# Designing a nanobody against the Mycobacterium STAS domain protein

The target is a STAS domain protein from Mycobacterium: MSASENLSAVEGATLPHPCNAVDCAGARLFAHARSLATVVRVDGAIDAANANLVALAVRRISQIPSPLILDLSPLEFLGIAGFRELLVIHDEHRQAQLPCGVVVGSALRRLLEIFADHGLIIVDSVPEALRLIEEGMCERRESLSALAGKSDSRPSSASSAGTGG

The starting binder is a nanobody, its residues numbered straight along the chain: QVQLVESGGGLVQAGGSLRLSCAASGSISRLNTMGWYRQAPGKQRELVATIESAEITSYADSVKGRFTISRDNAKNTVYLQMNSLKPEDTAVYYCRHRSKSFFFDDDYWGQGTQVTVSS

Structure prediction before any mutation:
Amino acid sequence: MSASENLSAVEGATLPHPCNAVDCAGARLFAHARSLATVVRVDGAIDAANANLVALAVRRISQIPSPLILDLSPLEFLGIAGFRELLVIHDEHRQAQLPCGVVVGSALRRLLEIFADHGLIIVDSVPEALRLIEEGMCERRESLSALAGKSDSRPSSASSAGTGG
Amino acid sequence: QVQLVESGGGLVQAGGSLRLSCAASGSISRLNTMGWYRQAPGKQRELVATIESAEITSYADSVKGRFTISRDNAKNTVYLQMNSLKPEDTAVYYCRHRSKSFFFDDDYWGQGTQVTVSS
């Protein structure tokens, strides 16, 4: 643990590093930069006591605007507070027009069976997430080409593709 | 664009079964959620069941154990097997396809199919 000490003093959590573990009081985050996205793997447990720390750590790791893949496959427990933070992080990336995908494990799957219509982009693996990000970039270029023929420069922040996105 | 074609609705006696089908066509995103919603006269449209690309399913409490959602990815079709039907299940059932990608989140609805359960 030897990253910037000023971040440790402010956050109360182990300082995030590219490719280094961050300790969040019962959960650990492992960040790894990939060509198309930052990948954050989380193990341990996320409950009401540490959900805010985990969320702050994820935000610091994804501070540079880039796609985010949250690999929650090794996560052992995810409480409602952690699930709410996940939804907020996802929404922040959507508003910024940045991909945010989630690799599901058993802890998150149980919550998704309860909470339909959650909006998260669920993927089976990190390689799949990266492939889908690349494919989505191609589809976006094709969609923007079609719109350019209509002399419309509206941003995709107008919601989902085509209707409200 | 996605088009949805629903089938399988009709009149059935209480205790009976129906199977609804909804075929999606057009530009089908690999990541999508399909499902069924219903609206009885004078009530708000409510969730019945959903199934995601990862085969995660969710059910309304009122239908758990009686209804089963499934999908055939080769046909881009979602099914709702409705068993032990009750008069309270009478409603227009709507198919929903939510086409999710990292850059787009589009929502498509079918025209609805009537299910009537007589006592």

Every structure and every binding outcome described here was computed by a model; none was measured in a laboratory.

## The middle of CDR3

What happens if three CDR3 residues change together: R96L, F102S and F104Y? The combination is predicted to be strongly deleterious, so the starting design remains the best so far. There, the binder's R96 forms a salt bridge with the target's D117, while F102 packs against a largely nonpolar patch made by the target's P99, C100, G101, I121, L132 and I133. F104 only grazes the target's R94. With all three replaced, the model finds no placement it can rely on. A likely contributor is serine at 102, which is too small and polar to fill the space of a phenylalanine, but the round cannot divide the loss among the three.

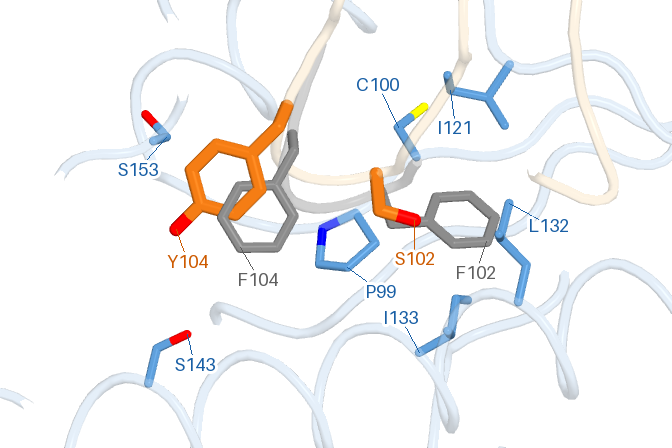
Close-up of F102S and F104Y, with the old side chains in gray, the new ones in orange and target residues including P99, I121, L132 and I133 in blue. Throughout, dashed lines are the polar contacts of just the one model drawn; the text counts only contacts that most of the models share.

Can other nonpolar side chains do the work in this loop, with K100I, F102M and F103V? Together they bring a predicted loss, plain rather than large, and the starting design is kept. The binder shifts on the target. I100 now packs on the target's G101, I121, L132 and I133, much of the patch that F102 used to cover, while M102 has no lasting contact. V103 keeps only P99, where F103 also reached G136, M137 and R140. R98 loses its salt bridge with D117, though R30 gains one with the target's E128. The likely cost is lost aromatic surface: methionine and valine do not replace two phenylalanine rings.

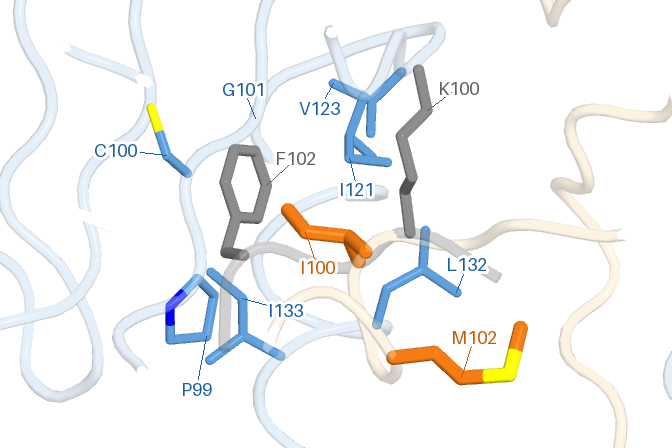
Close-up of K100I and F102M, with the old binder laid onto the new pose and target residues including G101, I121, L132 and I133 drawn.

Could a positive charge serve at position 102? This round tries F102R with E55D in CDR2 and D106Y near the end of CDR3. A large predicted loss follows, and the starting design stays in place. Before the change, E55 barely meets the target's R109, and D106 has no steady partner. F102 is the residue with the broad nonpolar contact, and the model can no longer place the binder dependably. Arginine's charge probably sits poorly against that patch, although the other two replacements were not tested separately here.

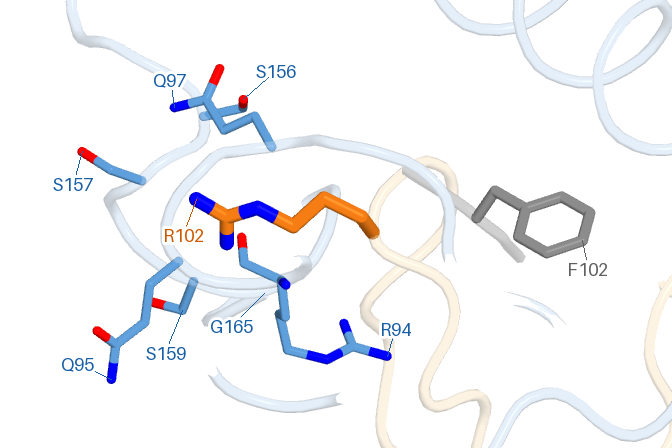
Close-up of F102R, laid onto the earlier design's pose, with target residues including R94, Q95 and Q97 drawn.

## The far end of CDR3

Does adding a hydroxyl to the ring at position 104 matter? F104Y, made alone, is predicted to be neutral, and the best design so far does not change. The phenylalanine only brushes the target's R94, and the tyrosine does the same. The two side chains are close in size and both aromatic, so a small effect is unsurprising at a position with so little contact.

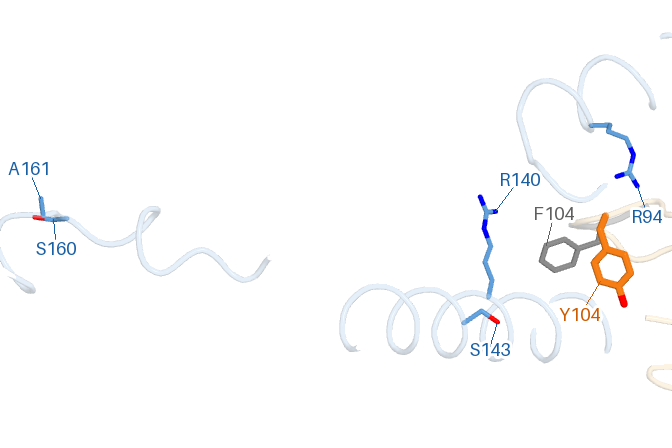
Close-up of F104Y, with target residues including R94 and R140 drawn.

What does one extra carbon do in D106E? This replacement is also predicted to be neutral, and the earlier design is retained. Neither the aspartate nor the glutamate has a steady contact with the target. The negative charge is kept and only the length changes, which probably explains why so little happens.

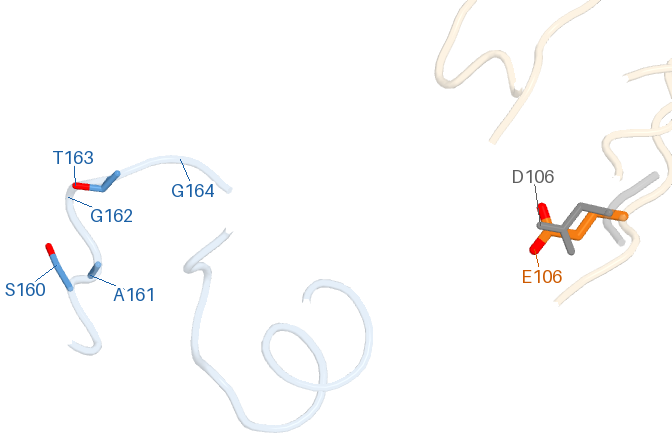
Close-up of D106E, with the target's S160, A161, G162, T163 and G164 drawn.

How does the loop respond to R98H, S101M and D105M at once? The prediction is a large loss, and none of the three is carried forward. In the best design so far, R98 forms a salt bridge with the target's D117, D105 forms another with the target's R94, and S101 lightly touches R94 and I121. The changed loop gets no dependable placement. One plausible contributor is D105M, since methionine has no charge to offer R94. The round does not show which replacement matters most.

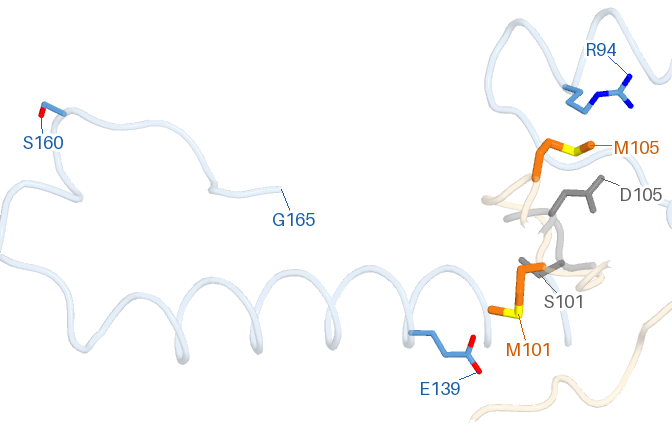
Close-up of S101M and D105M, with the target's R94, E139, S160 and G165 drawn.

Is a different ring acceptable at 102 if its neighbors also change, as in F102H, D105N and D106M? The set is predicted to be strongly deleterious, leaving the starting design as the best. Again there is no trustworthy pose to read new contacts from. Histidine is aromatic but smaller and more polar than phenylalanine, so it may suit the patch around I121, L132 and I133 less well. D105N also removes the charge that pairs with the target's R94, so the loss cannot be pinned on histidine from this round.

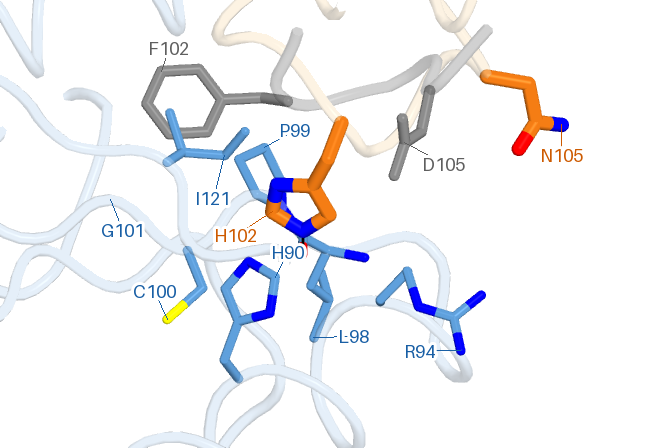
Close-up of F102H and D105N, with target residues including R94, P99, C100, G101 and I121 drawn.

## CDR3 and CDR2 around D117 and R109

What if the charge at 96 is reversed, with R96E, F102P and D107Q? The result is a large predicted loss, and the design is not updated. R96 had faced the target's D117 as its opposite charge; a glutamate there would bring two negative charges together, a likely source of trouble. F102P also removes the aromatic ring from the nonpolar patch, whereas D107 had no steady target contact to lose. The model gives no reliable arrangement for the trio, and their effects remain entangled.

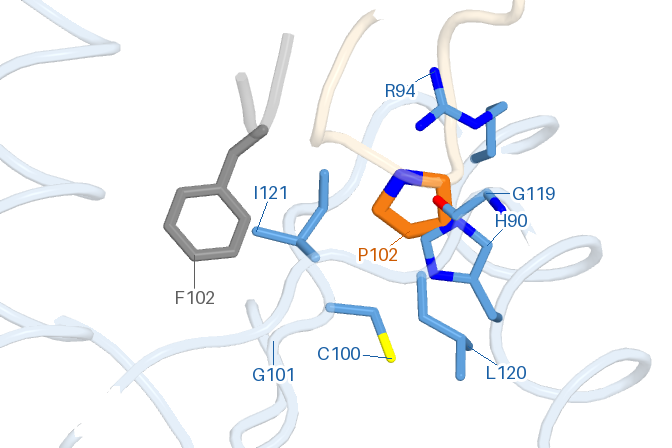
Close-up of F102P, laid onto the earlier design's pose, with target residues including C100, G101, L120 and I121 drawn.

Can lysine stand in for arginine, as in R98K, when E52S and F104L come with it? This combination is predicted to be strongly deleterious, so the previous best stands. Here the contacts can be read. K98 keeps the salt bridge with the target's D117. S52, in CDR2, loses the hydrogen bond that E52 made to the target's H118, and L104 loses the faint touch on R94. These changes look modest beside the size of the loss, and the contacts do not fully explain it.

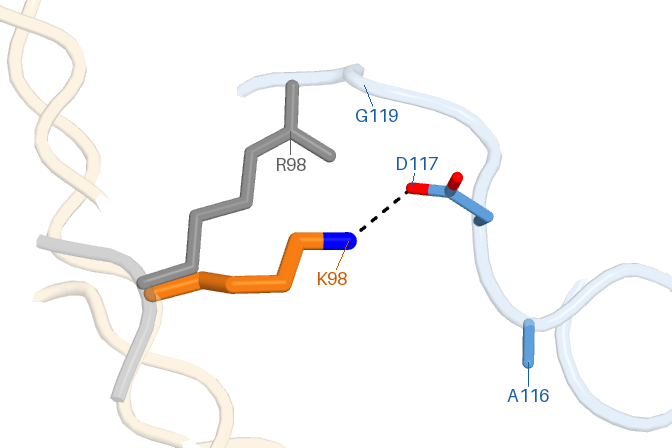
Close-up of R98K, with the target's A116, D117 and G119 drawn.

How does CDR2 take two new charges, T50R and I56E, alongside D106E in CDR3? A large loss is predicted, and the starting design is kept once more. I56 packs on the target's R109, L112 and E113, along one helix, while T50 barely touches A116. No dependable pose remains after the changes. D106E was neutral alone, so the CDR2 pair, or the combination, is the likelier source. Glutamate at 56 would place a charge beside L112 and near the like-charged E113, a plausible problem.

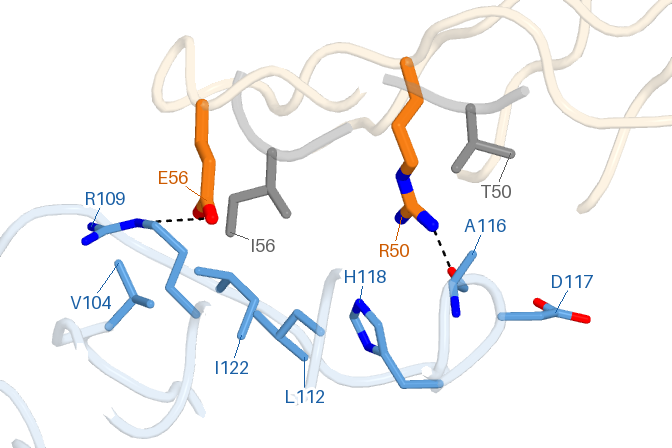
Close-up of T50R and I56E, with target residues including R109, L112, A116 and D117 drawn.

Does position 106 need its charge at all? D106N, tested alone, is predicted to be neutral, and the best design so far is unchanged. Asparagine is nearly the same size as aspartate but uncharged, and neither finds a steady partner on the target. The charge seems to matter little here, probably because nothing on the target engages it.

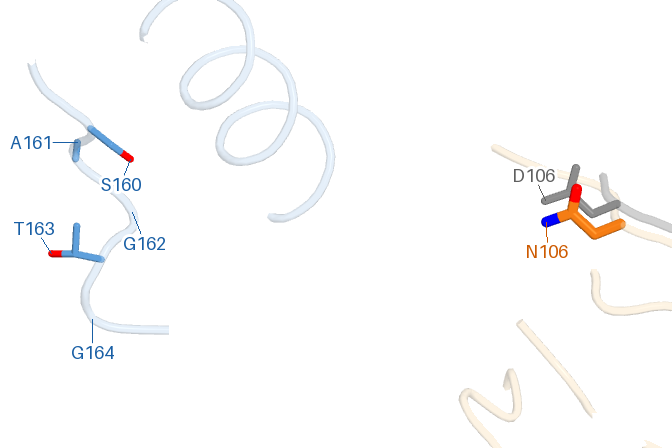
Close-up of D106N, with the target's S160, A161, G162, T163 and G164 drawn.

## Positions 54, 103 and 100

What comes of larger nonpolar side chains at two sites and a smaller one at a third: A54L, F103W and D105S? Together they are predicted to be beneficial, a plain gain, and this becomes the new best design. In CDR2, A54 only skimmed the target's R109, I122 and D124; L54 packs on I122, V123 and D124. W103 covers the same target residues as F103 did: P99, G136, M137 and R140. S105 gives up the salt bridge with R94, while R30 gains one with E128. Added nonpolar surface probably helps offset the lost charge pair, but the three contributions are not separated.

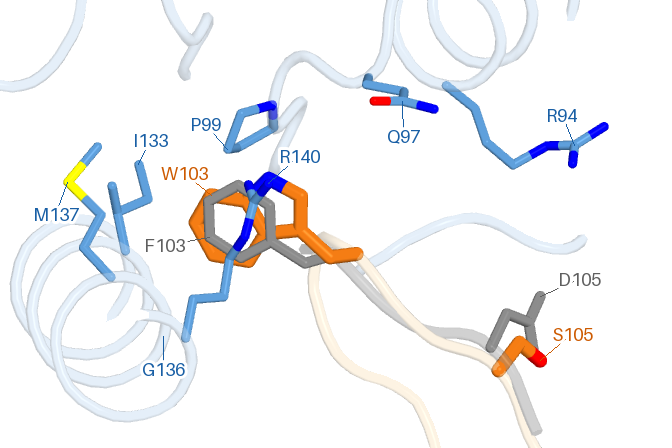
Close-up of F103W and D105S, with target residues including R94, P99, G136, M137 and R140 drawn.

Is the lysine at 100 worth keeping, or does K100M serve as well? Made alone on the new design, K100M brings a further plain predicted gain and is carried forward. K100 had packed on the target's G119 and I121; M100 only lightly meets L120 and I121. Elsewhere, L54 reaches V104, and the backbones of S101 and W103 each hydrogen-bond to the target's R94, while F102 loses G101. A reasonable inference is that an uncharged, flexible side chain suits the surface near I121 better than a charged one.

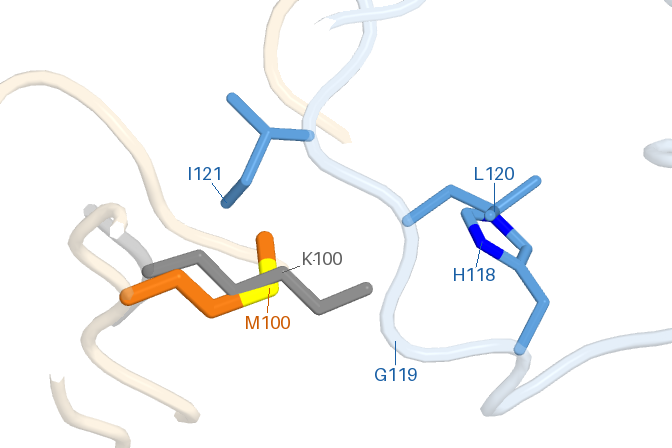
Close-up of K100M, with the target's H118, G119, L120 and I121 drawn.

## CDR1, CDR2 and the small residue at 101

What happens when I56E returns with two CDR1 changes, S27G and S29Q? The set is predicted to be strongly deleterious, and the design carrying M100 remains the best. Neither serine had a steady contact with the target, whereas I56 packs on R109, L112 and E113. The model cannot settle the altered binder in place. Exchanging a nonpolar side chain for a negative one beside L112 and E113 is again the likeliest weak point, though I56E has not been tested by itself.

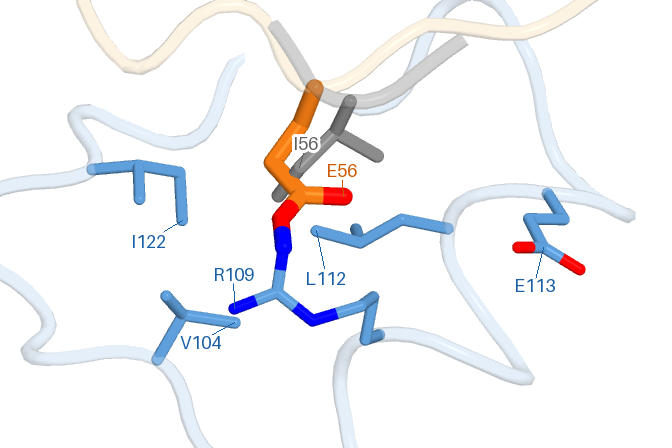
Close-up of I56E, with the target's V104, R109, L112, E113 and I122 drawn.

Would a nonpolar side chain help at position 101, as S101I? On its own it gives a plain predicted loss and is not kept. S101's backbone had hydrogen-bonded to the target's R94; I101 has no steady contact. The disturbance spreads: W103 loses its own backbone bond to R94 and its packing on M137, and L54 loses V104. Isoleucine's bulk may be awkward at this point in the loop.

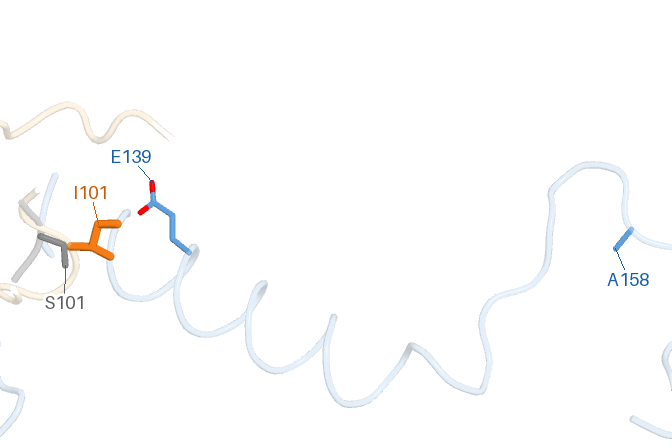
Close-up of S101I, with the target's E139 and A158 drawn.

What if 101 goes the other way, to glycine, with T33V in CDR1 and E52N in CDR2? S101G, T33V and E52N together are predicted to be beneficial, a plain gain, and all three are carried forward. Position 33 has no steady target contact before or after. N52 swaps the hydrogen bond to H118 for a light touch on I122, and G101 barely meets I121. The backbone bonds to R94 disappear, as does L54's contact with V104, but Y37 in the framework gains a hydrogen bond to D117 and F102 regains G101. The tally is mixed, and it does not reveal which replacement helps.

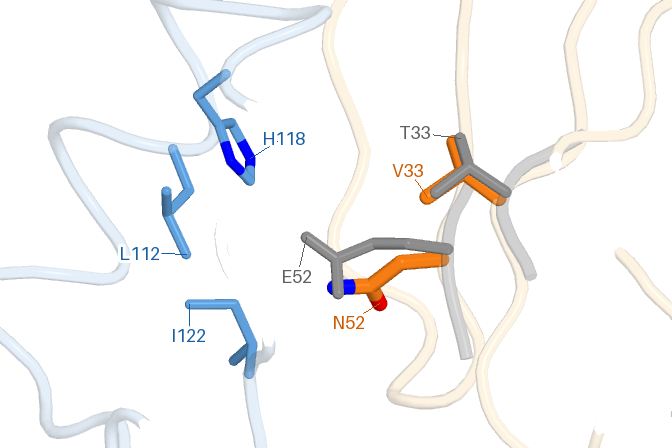
Close-up of T33V and E52N, with the target's L112, H118 and I122 drawn.

## Position 102 and its neighbors

Can histidine replace the phenylalanine at 102 when nothing else changes? F102H alone is predicted to be strongly deleterious, and the best design so far is retained. Here the loss belongs to a single residue. F102 packs on the target's P99, C100, G101, I121, L132 and I133, and with histidine the model has no trustworthy pose. The smaller, more polar ring is probably a poor match for this mostly nonpolar surface.

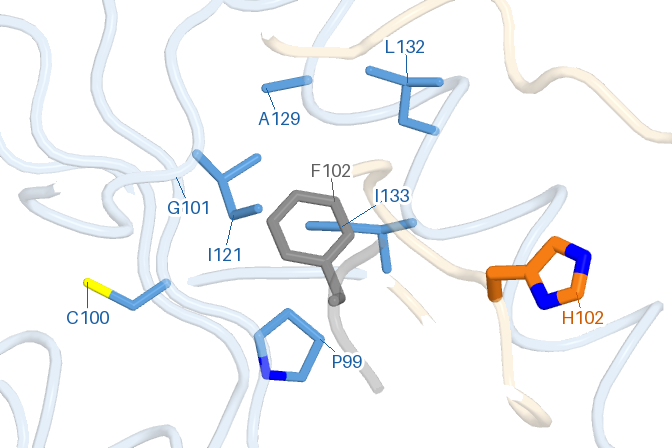
Close-up of F102H, laid onto the earlier design's pose, with target residues including P99, I121, L132 and I133 drawn.

Is a nonpolar but non-aromatic side chain enough, as in F102L, with G101L beside it and R30T in CDR1? The prediction is a large loss, and the three are set aside. R30 forms a salt bridge with the target's E135, although it also sits near the like-charged R131; threonine cannot make that charge pair. L102 is nonpolar but lacks the ring, which may leave the patch less well filled. No dependable placement emerges, and the three effects cannot be told apart.

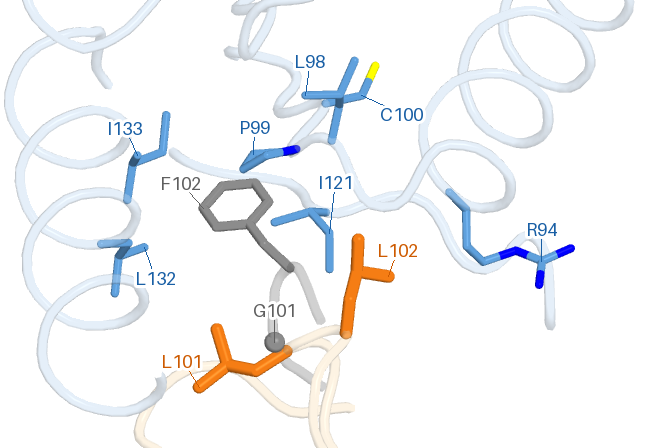
Close-up of G101L and F102L, laid onto the earlier design's pose, with target residues including C100, I121, L132 and I133 drawn.

## The finished design

The best design overall carries T33V, E52N, A54L, K100M, S101G, F103W and D105S, and has a large predicted gain over the start: QVQLVESGGGLVQAGGSLRLSCAASGSISRLNVMGWYRQAPGKQRELVATINSLEITSYADSVKGRFTISRDNAKNTVYLQMNSLKPEDTAVYYCRHRSMGFWFSDDYWGQGTQVTVSS

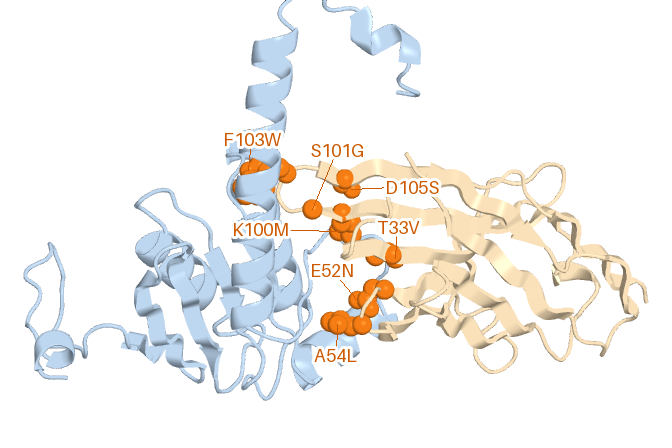
The whole final complex, with the target in pale blue, the binder in pale orange and the side chains that differ from the start as orange spheres.

## What this target wants from a binder

The predictions favor a large aromatic side chain at the center of CDR3. F102 fills the patch formed by the target's P99, C100, G101, I121, L132 and I133. Histidine alone brings a large predicted loss there, and every other replacement tried at 102 came in a losing combination. Beside it, position 103 favors broad aromatic surface over P99, G136, M137 and R140: tryptophan appears in a winning set, valine in a losing one.

Around these rings, position 100 favors uncharged methionine over lysine, a result seen in isolation. Position 101 favors a small residue: isoleucine alone is unfavorable, while glycine belongs to a successful combination.

In CDR2, nonpolar side chains look best at 54, facing I122 and V123, and at 56, facing L112. Avoid glutamate at 56, which featured in two large predicted losses, though never alone. S58, never varied, hydrogen-bonds through its side chain to the backbone of E113 and is a sensible residue to keep.

Charge is most useful where it has a partner. R96 pairs with D117 and R30 with E135; replacing either with an uncharged residue, or reversing the charge at 96, occurred only in losing combinations. Arginine at 98 is also the cautious choice, though the contacts do not explain its role clearly. By contrast, the acid at 105 and the hydrogen bond from E52 to H118 can both be given up in the right company.

Finally, F104Y, D106E and D106N are all neutral alone. Those positions touch the target little or not at all, so the predictions favor spending design effort on the central aromatics, the nonpolar CDR2 contacts and the paired arginines instead.